# Antibody contacts on a Paenibacillus DUF4279 protein

## The covered surface

The binder, an antibody Fv, covers a mixed acidic and hydrophobic surface on a DUF4279 domain-containing protein from Paenibacillus, where a helix runs through a loop into a strand. All complexes here are modeled, and the binding outcomes drawn from them are predictions rather than measurements.

Target sequence: MSLLSGACSLLIRGEGLDKESIDNNLKITHTGYIIKGQSIKHSKITAPKDVWTYEMKFQQDEKPSTVLRNLIMKLIPVKNYLYDDKFEDICIRMYLQSEWAQMYFDLSAAIIKVLAELNIRFEVSILSWGGVQE

Starting Fv: VH: EVQLVESGGGLVQPGGSLRLSCAASGFTFSIYNMHWVRQAPGKGLEWVARINLLSGDTRYADSVKGRFTISADTSKNTAYLQMNSLRAEDTAVYYCSRGSIEGRTILGVWGQGTLVTVSS VL: DIQMTQSPSSLSASVGDRVTITCRASQDILSKLAWYQQKPGKAPKLLIYSADDLQSGVPSRFSGSRSGTDFTLTISSLQPEDFATYYCQQYRDYPLTFGQGTKVEIK

Predicted structure:
């Protein structure tokens, strides 16, 4: 049985974002940044907005919920900054990938309570390779 | 079904005070920015103030700083504009407006307005 | 403060005409511009945001464009319900500021 892989990320979208200012105010160094108009890899599509990204990849045997907890606990002390008017969209994204058709993760009541306190959108993105042959 | 209803406008003497209310319904009030925008008779629109209901942060136009206070009571789904030291140039229809989710400064929902007249 | 200069201040047009209204920002505002329609005795109504994004429920005859600090609202074929005053508004920085308005009248 292959390991579940993926990441939890904070994504901030807008126009004219200041990546250094976001880093400083969140006390988090971005792991990725896309500028509006930037070409998307292997595509004719350009980025419609700036995207500031902080991604925490799952380590070996690490539960997705543990990574999510670690991310959201970094954000609680700075949550009011997340509501800055210049941010057009902000979300926490959990990306899950597996070789199996069925995958599973759970969130404790404590984690759900902290997500509710942050008052930002939570997304789950799933890629399953289960049953793919040839 | 989304509605904003202003109230509290009227005639007041210069130097007087007035409190406007903006009653909200049909949406989750506490997650939006609320704005006040005014329009003097026969004139254009002037942004006055906003409150970010998530952070509590407030902003004001220079023409009203120190005289007007924007506030909200989320338990009553109501925003307020306390107007003190009123002047003749404050005469206007006052609209409340809700910012959108995608841009808290994009004014997608408006009330009908309430008239404030400052005259001797 | 960012000043928004709107032109023309008024225009007369007939049903079916193409109408163009322009708005110039005193400094770079990126695409952070909205257009509003206001009819007499009514509150403004949002038409366009982000310079060229059409608000849900707004007819496709309305469109917006940007060239640098110059912004344009176009009504491709004017309808009777489009006679109104139109305002641009920048939302790059506080204070939020509006153009002075363009009144579109029936010819």
């Amino acid at each position: 049985m292959s390991l579940l892989s993926g990441a939890c990320s904070l994504l901030i979208r807008g126009e004219g974002l200041d990546k250094e200012s976001i880093d400083n105010n969140l006390k988090i160094t971005h792991t990725g940044y896309i500028i509006k108009g930037q070409s998307i890899k292997h595509s004719k599509i350009t980025a419609p907005k700036d995207v500031w990204t902080y991604e925490m990849k799952f380590q070996q045997d690490e539960k997705p919920s543990t990574v999510l907890r670690n991310l959201i606990m970094k954000l609680i002390p700075v949550k009011n900054y997340l509501y800055d008017d210049k941010f057009e969209d902000i979300c926490i994204r959990m990306y899950l990938q597996s070789e199996w058709a069925q995958m599973y993760f759970d969130l404790s009541a404590a984690i759900i309570k902290v997500l509710a306190e942050l008052n930002i959108r939570f997304e789950v993105s799933i890629l399953s390779w289960g049953g793919v042959q040839e | 079904e989304v509605q904003l209803v202003e109230s509290g406008g009227g005639l007041v003497q210069p130097g007087g005070s007035l409190r406007l209310s903006c009653a909200a319904s049909g949406f989750t009030f506490s997650i939006y920015n609320m704005h006040w925008v005014r329009q003097a008779p026969g004139k254009g629109l002037e942004w006055v103030a906003r409150i970010n209901l998530l952070s509590g942060d407030t902003r004001y136009a220079d023409s009203v700083k120190g005289r007007f206070t924007i506030s909200a009571d989320t338990s009553k789904n109501t925003a307020y504009l306390q107007m003190n030291s009123l002047r003749a140039e404050d005469t206007a229809v006052y609209y409340c407006s809700r910012g959108s989710i995608e841009g808290r400064t994009i004014l997608g929902v408006w009330g009908q307005g309430t008239l404030v007249t400052v005259s001797s | 403060d960012i000043q928004m200069t709107q032109s023309p201040s008024s225009l007369s047009a007939s049903v079916g005409d193409r109408v163009t209204i322009t708005c110039r920002a005193s400094q770079d505002i990126l695409s952070k511009l909205a257009w509003y329609q206001q009819k007499p005795g009514k509150a403004p109504k949002l038409l366009i945001y982000s310079a060229d994004d059409l608000q849900s429920g707004v007819p496709s005859r309305f469109s917006g464009s940007r060239s640098g600090t110059d912004f344009t609202l176009t009504i491709s074929s004017l309808q009777p319900e489009d006679f109104a005053t139109y305002y641009c508004q920048q939302y790059r920085d506080y204070p939020l500021t509006f153009g002075q308005g363009t009144k579109v009248e029936i010819k």

Numbering runs sequentially along each chain. Binder residues are labeled heavy or light, and unlabeled residues belong to the target.

At the start, heavy Arg50 forms a salt bridge with Asp85, which also takes hydrogen bonds from heavy Asn33 and light Tyr94. CDR-H2 lies along the helix at Asn80 and Tyr83, while CDR-L1 meets Glu15. Each mutant is made from, and compared with, the incumbent, meaning the best design so far.

## The helix and the Glu15 loop

The first mutant combines heavy Ser55 to His, light Ser31 to Asn and light Ser50 to Ala, and is expected to be a far weaker binder. In the incumbent, heavy Ser55 rests against Asn80, light Ser31 hydrogen-bonds to Glu15 and Lys36, and light Ser50 grazes Lys49. Histidine may be too bulky beside the helix, but the mutant has no reliable pose in which to check this.

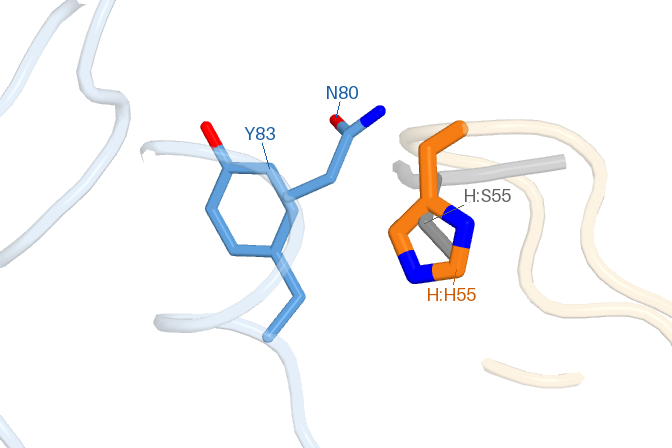
Heavy Ser55 to His is overlaid on the incumbent's pose near Asn80 and Tyr83, with the old side chain gray, the new one orange and target residues blue. Dashes in these pictures mark polar contacts in a single prediction; the text goes by what most predictions agree on, which may be fewer bonds.

With heavy Glu102 to Trp, light Ser31 to Asn and light Ser50 to Asp, expected binding is about unchanged. The glutamate only skirted Glu88, whereas the tryptophan hydrogen-bonds to the Leu82 backbone and spreads across Leu82, Tyr83, Phe87, Glu88, Ile90 and Ile120. The pose shifts, and light Lys32 trades Glu15 for a salt bridge with Glu88, near the like-charged Lys49. Light Asn31 keeps only part of the serine's hydrogen bonding, and light Asp50 puts negative charge beside Glu88. Gains and costs plausibly cancel, and the starting design stays.

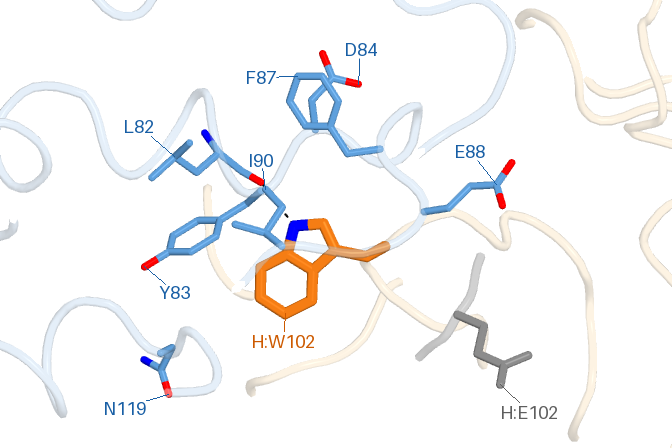
Heavy Glu102 to Trp is shown in the new pose among Leu82, Tyr83, Phe87, Glu88 and Ile90.

A far weaker binder is expected from heavy Asn52 to Tyr, heavy Ser55 to Arg and light Ser31 to Asn. Heavy Asn52 had hydrogen-bonded to the Tyr83 backbone, a link that depends on side-chain reach. No dependable pose emerges, and crowding of the helix by the larger CDR-H2 residues is one possible cause.

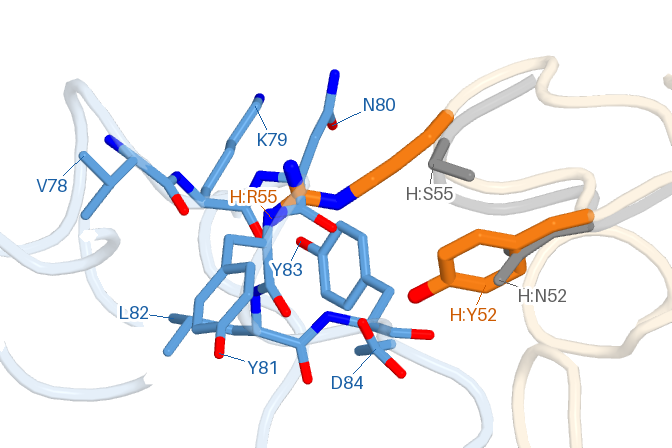
Heavy Ser55 to Arg and Asn52 to Tyr are laid onto the incumbent's pose beside the stretch from Val78 to Asp84.

## CDR-H3 and the surface around Tyr83

Heavy Gly99 to Asn, Glu102 to Leu and Gly103 to Arg together yield what is expected to be a stronger binder. Heavy Leu102 nestles against Tyr83 and Ile120, and heavy Ile101 now reaches Tyr83 too. Exchanging an acid near Glu88 for a hydrophobic side chain suits this patch, although the replacement is not tested alone. Heavy position 99 makes no steady contact before or after, and heavy Arg103 lands near the like-charged Arg121. This mutant becomes the incumbent, and all three replacements carry forward.

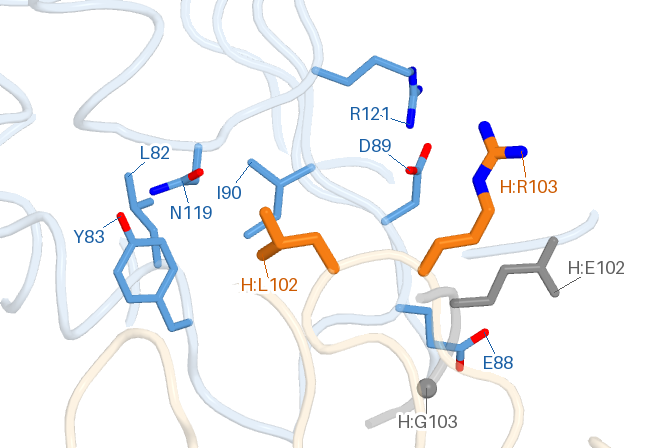
Heavy Glu102 to Leu and Gly103 to Arg appear in the new pose with Tyr83, Glu88, Ile90 and Arg121.

The mutant carrying heavy Ile101 to Leu and light Ser31 to Ile is expected to be a much weaker binder. Its placement on the target is uncertain. Leucine branches differently from the isoleucine that lay against Tyr83, and light Ile31 lacks the hydroxyl that bonded to Glu15. Either change could matter.

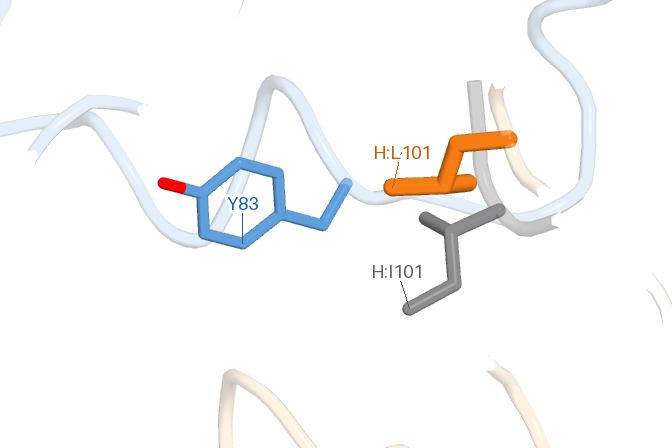
Heavy Ile101 to Leu is superimposed on the incumbent's pose next to Tyr83.

Heavy Ser55 to Ala, heavy Arg103 to Tyr and light Ser31 to Thr are likewise expected to make a far weaker binder. Yet heavy Ala55 touches both Asn80 and Tyr83, and light Thr31 preserves the hydrogen bonding to Glu15 while adding packing. Heavy Tyr103 merely brushes Glu88, with the arginine's like-charge pairing gone. These contacts do not explain the loss.

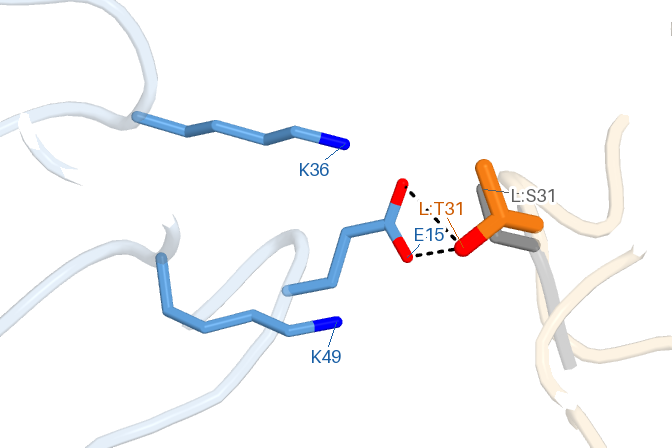
Light Ser31 to Thr is shown with Glu15, Lys36 and Lys49.

## Around Asp85

Combining heavy Arg50 to Asn, heavy Arg104 to Tyr and light Lys32 to Trp gives what is expected to be a far weaker binder, and no trustworthy pose. Asparagine cannot reproduce the salt bridge to Asp85. In the incumbent, heavy Arg104 bonds backbone to backbone with Glu88, and light Lys32 sits at the fringe of Glu15, Lys86 and Glu88. Each replacement removes positive charge facing acidic residues, which may account for the decline.

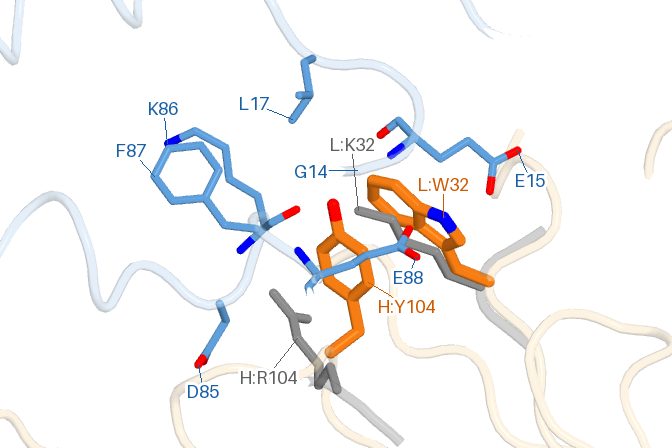
Heavy Arg104 to Tyr and light Lys32 to Trp are overlaid on the incumbent's pose near Glu15, Asp85, Lys86 and Glu88.

The mutant with heavy Arg50 to Pro, light Leu30 to Ile and light Tyr94 to Met is also expected to be a much weaker binder. The model cannot place it with confidence. Both the salt bridge and the tyrosine's hydrogen bond to Asp85 lose their donors, a likelier cause than reshaping the leucine that leaned on Glu15. Proline may also distort the heavy-chain strand.

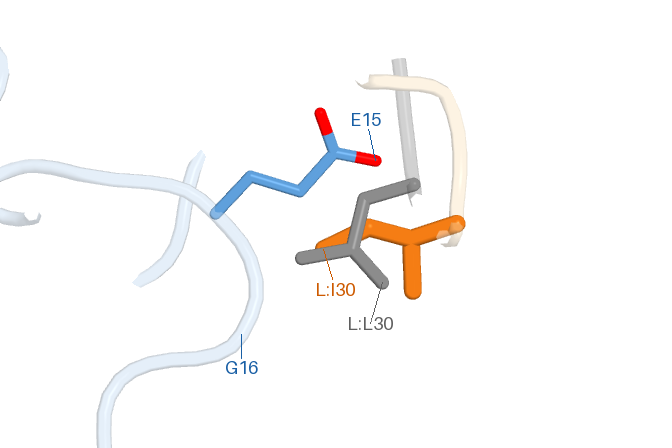
Light Leu30 to Ile is drawn beside Glu15 and Gly16.

Pairing heavy Leu54 to Val with light Tyr94 to Phe is expected to give a weaker binder. The shorter valine keeps Tyr83 but no longer reaches Asn119. Phenylalanine still lies against Asp85 but has no hydroxyl to bond with it. Light Lys32 regains packing against Glu15 and heavy Arg103 leaves Arg121, apparently without making up for these losses.

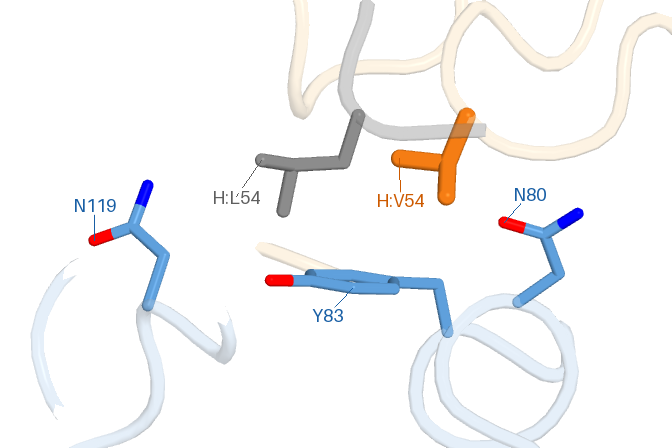
Heavy Leu54 to Val is shown with Asn80, Tyr83 and Asn119.

## Between Tyr83 and Asn119

Heavy Leu54 to Lys, Ser55 to Trp and Arg104 to Thr produce a mutant expected to be a far weaker binder. Its pose is unresolved, so the explanation is tentative. A charge replaces the leucine that spanned Tyr83 and Asn119, a large ring replaces the serine against Asn80, and the residue bonded to the Glu88 backbone changes as well.

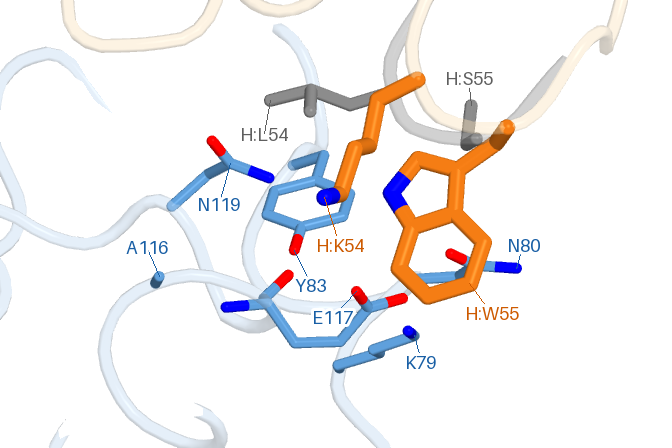
Heavy Leu54 to Lys and Ser55 to Trp are laid onto the incumbent's pose near Asn80, Tyr83, Glu117 and Asn119.

For heavy Asn52 to Phe, Leu54 to Phe and Leu102 to Thr, the expectation is again a much weaker binder, with no settled pose. Heavy Phe52 cannot supply the side-chain hydrogen bond to the Tyr83 backbone, and the neighboring rings may crowd the helix. Threonine also offers less hydrophobic surface to Tyr83 and Ile120 than leucine did.

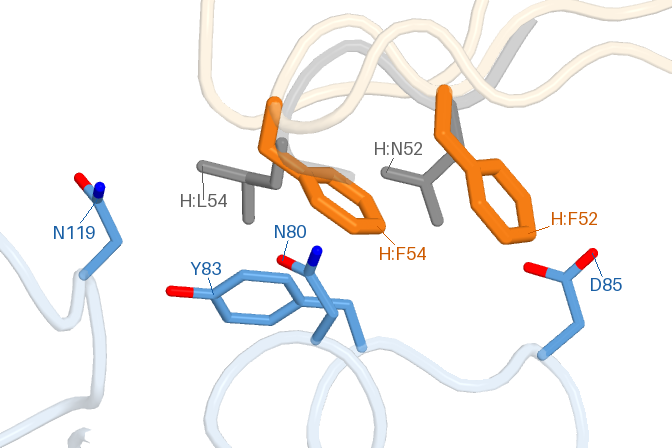
Heavy Leu54 to Phe and Asn52 to Phe are superimposed on the incumbent's pose by Asn80, Tyr83, Asp85 and Asn119.

Heavy Leu54 to Val, this time with light Leu30 to Ser, is expected to make a far weaker binder. No reliable complex is obtained. The drop exceeds that of the earlier valine mutant, suggesting that the packing of light Leu30 against Glu15 matters, though neither replacement is isolated.

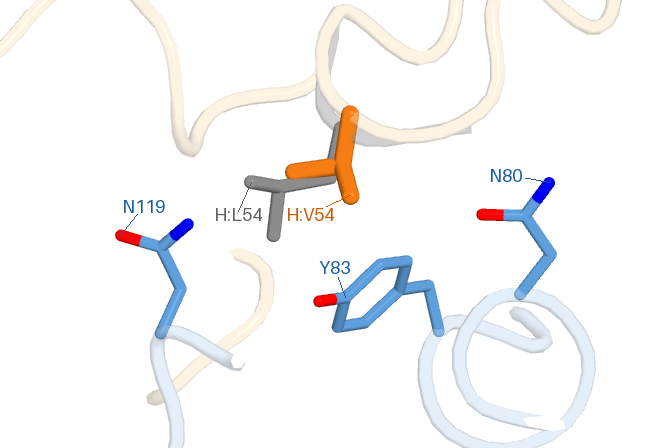
Heavy Leu54 to Val is overlaid on the incumbent's pose alongside Asn80, Tyr83 and Asn119.

A mutant bearing heavy Asn33 to Arg, Leu54 to Trp and Arg104 to Leu is expected to be a much weaker binder. Heavy Arg33 turns a hydrogen bond with Asp85 into a salt bridge and reaches the Tyr83 backbone, while heavy Arg103 gains Leu82, Tyr83 and Phe87. However, heavy Trp54 misses Asn119, and heavy Leu104 exchanges the backbone bond to Glu88 for packing. Heavy Asn52, Ser55 and Ile101 also lose their hold on the helix, so the new contacts seem to displace more useful ones.

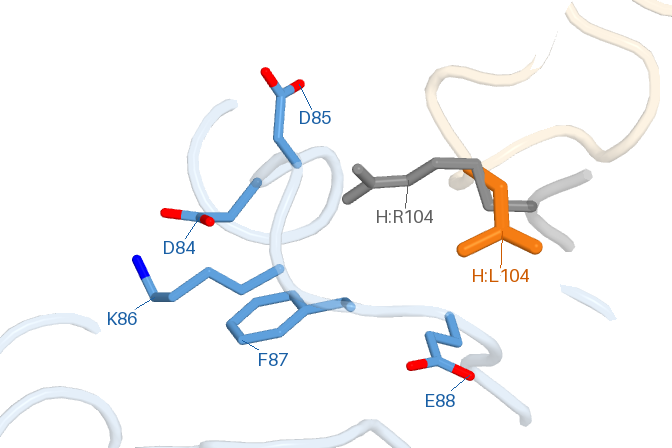
Heavy Arg104 to Leu is shown beside Asp85, Lys86, Phe87 and Glu88.

## The margins of the interface

With heavy Tyr32 to His and Ser100 to Gln, the Fv is expected to be a stronger binder. Neither position contacts the target steadily, before or after. Nearby, heavy Leu102 gains Phe87, and heavy Arg103 moves away from Arg121 and bonds backbone to backbone with Glu88. The pair may act indirectly by reshaping CDR-H3. Both replacements carry forward in the new incumbent.

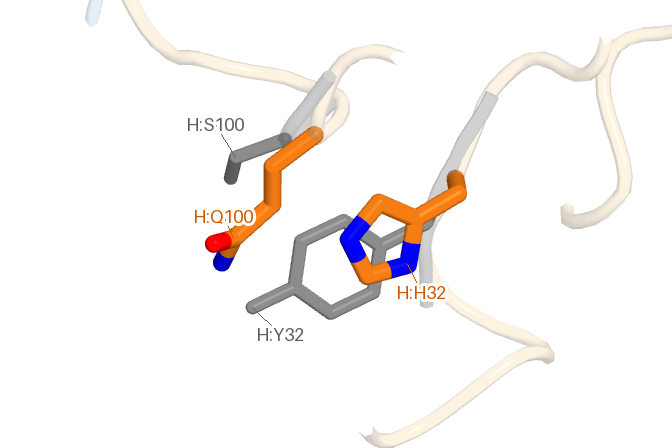
Heavy Tyr32 to His and Ser100 to Gln are shown, with no target residue close enough to draw.

Heavy Arg50 to Gly, heavy Ser55 to Gly and light Leu30 to Tyr leave a mutant expected to be a far weaker binder. Heavy Gly55 hydrogen-bonds to Asn80 through its backbone, light Tyr30 covers Gly16 as well as Glu15, and light Arg92 gains a bond to the Gly16 backbone. The salt bridges from heavy Arg50 to Asp85 and from light Arg66 to Glu15 both disappear, probably outweighing those gains.

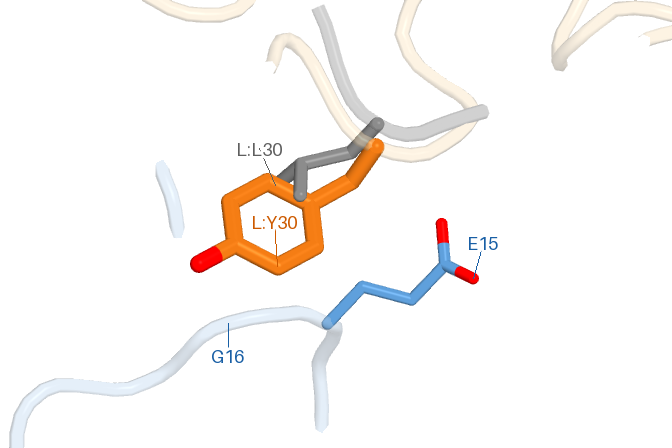
Light Leu30 to Tyr is drawn with Glu15 and Gly16.

## The interface as a whole

The best design carries heavy Tyr32 to His, Gly99 to Asn, Ser100 to Gln, Glu102 to Leu and Gly103 to Arg, with the light chain unchanged. It has a confidently modeled interface and is expected to be a far stronger binder than the starting Fv.

Final Fv: VH: EVQLVESGGGLVQPGGSLRLSCAASGFTFSIHNMHWVRQAPGKGLEWVARINLLSGDTRYADSVKGRFTISADTSKNTAYLQMNSLRAEDTAVYYCSRNQILRRTILGVWGQGTLVTVSS VL: DIQMTQSPSSLSASVGDRVTITCRASQDILSKLAWYQQKPGKAPKLLIYSADDLQSGVPSRFSGSRSGTDFTLTISSLQPEDFATYYCQQYRDYPLTFGQGTKVEIK

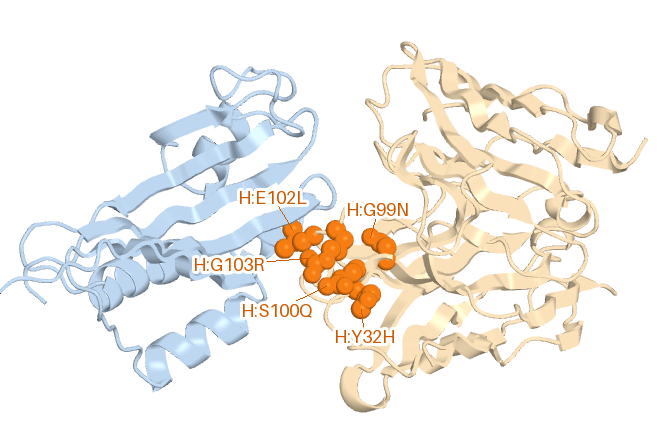
The final complex shows the target in pale blue, the binder in pale orange and the replaced side chains as orange spheres.

The predictions favor a polar cluster around Asp85, with positive charge from heavy Arg50 and hydrogen bonds from heavy Asn33 and light Tyr94. Along the helix, they favor compact polar side chains at heavy 52 and 55, and a leucine at heavy 54 that spans Tyr83 and Asn119. At Glu15, they favor packing from light Leu30, hydrogen bonds from light Ser31 and a salt bridge from framework light Arg66.

In CDR-H3, the preferred arrangement is hydrophobic, with heavy Ile101 on Tyr83 and heavy Leu102 on Phe87 and Ile90, followed by heavy Arg103 and Arg104 along Glu88. Residues outside the contact surface may help set this loop's shape.

Since replacements are tested in groups, individual preferences remain inferences. The patterns to avoid, as modeled, are bulky residues at heavy 52, 54 and 55, loss of the partners of Asp85 or Glu15, and new contacts gained at the expense of the grip on the helix.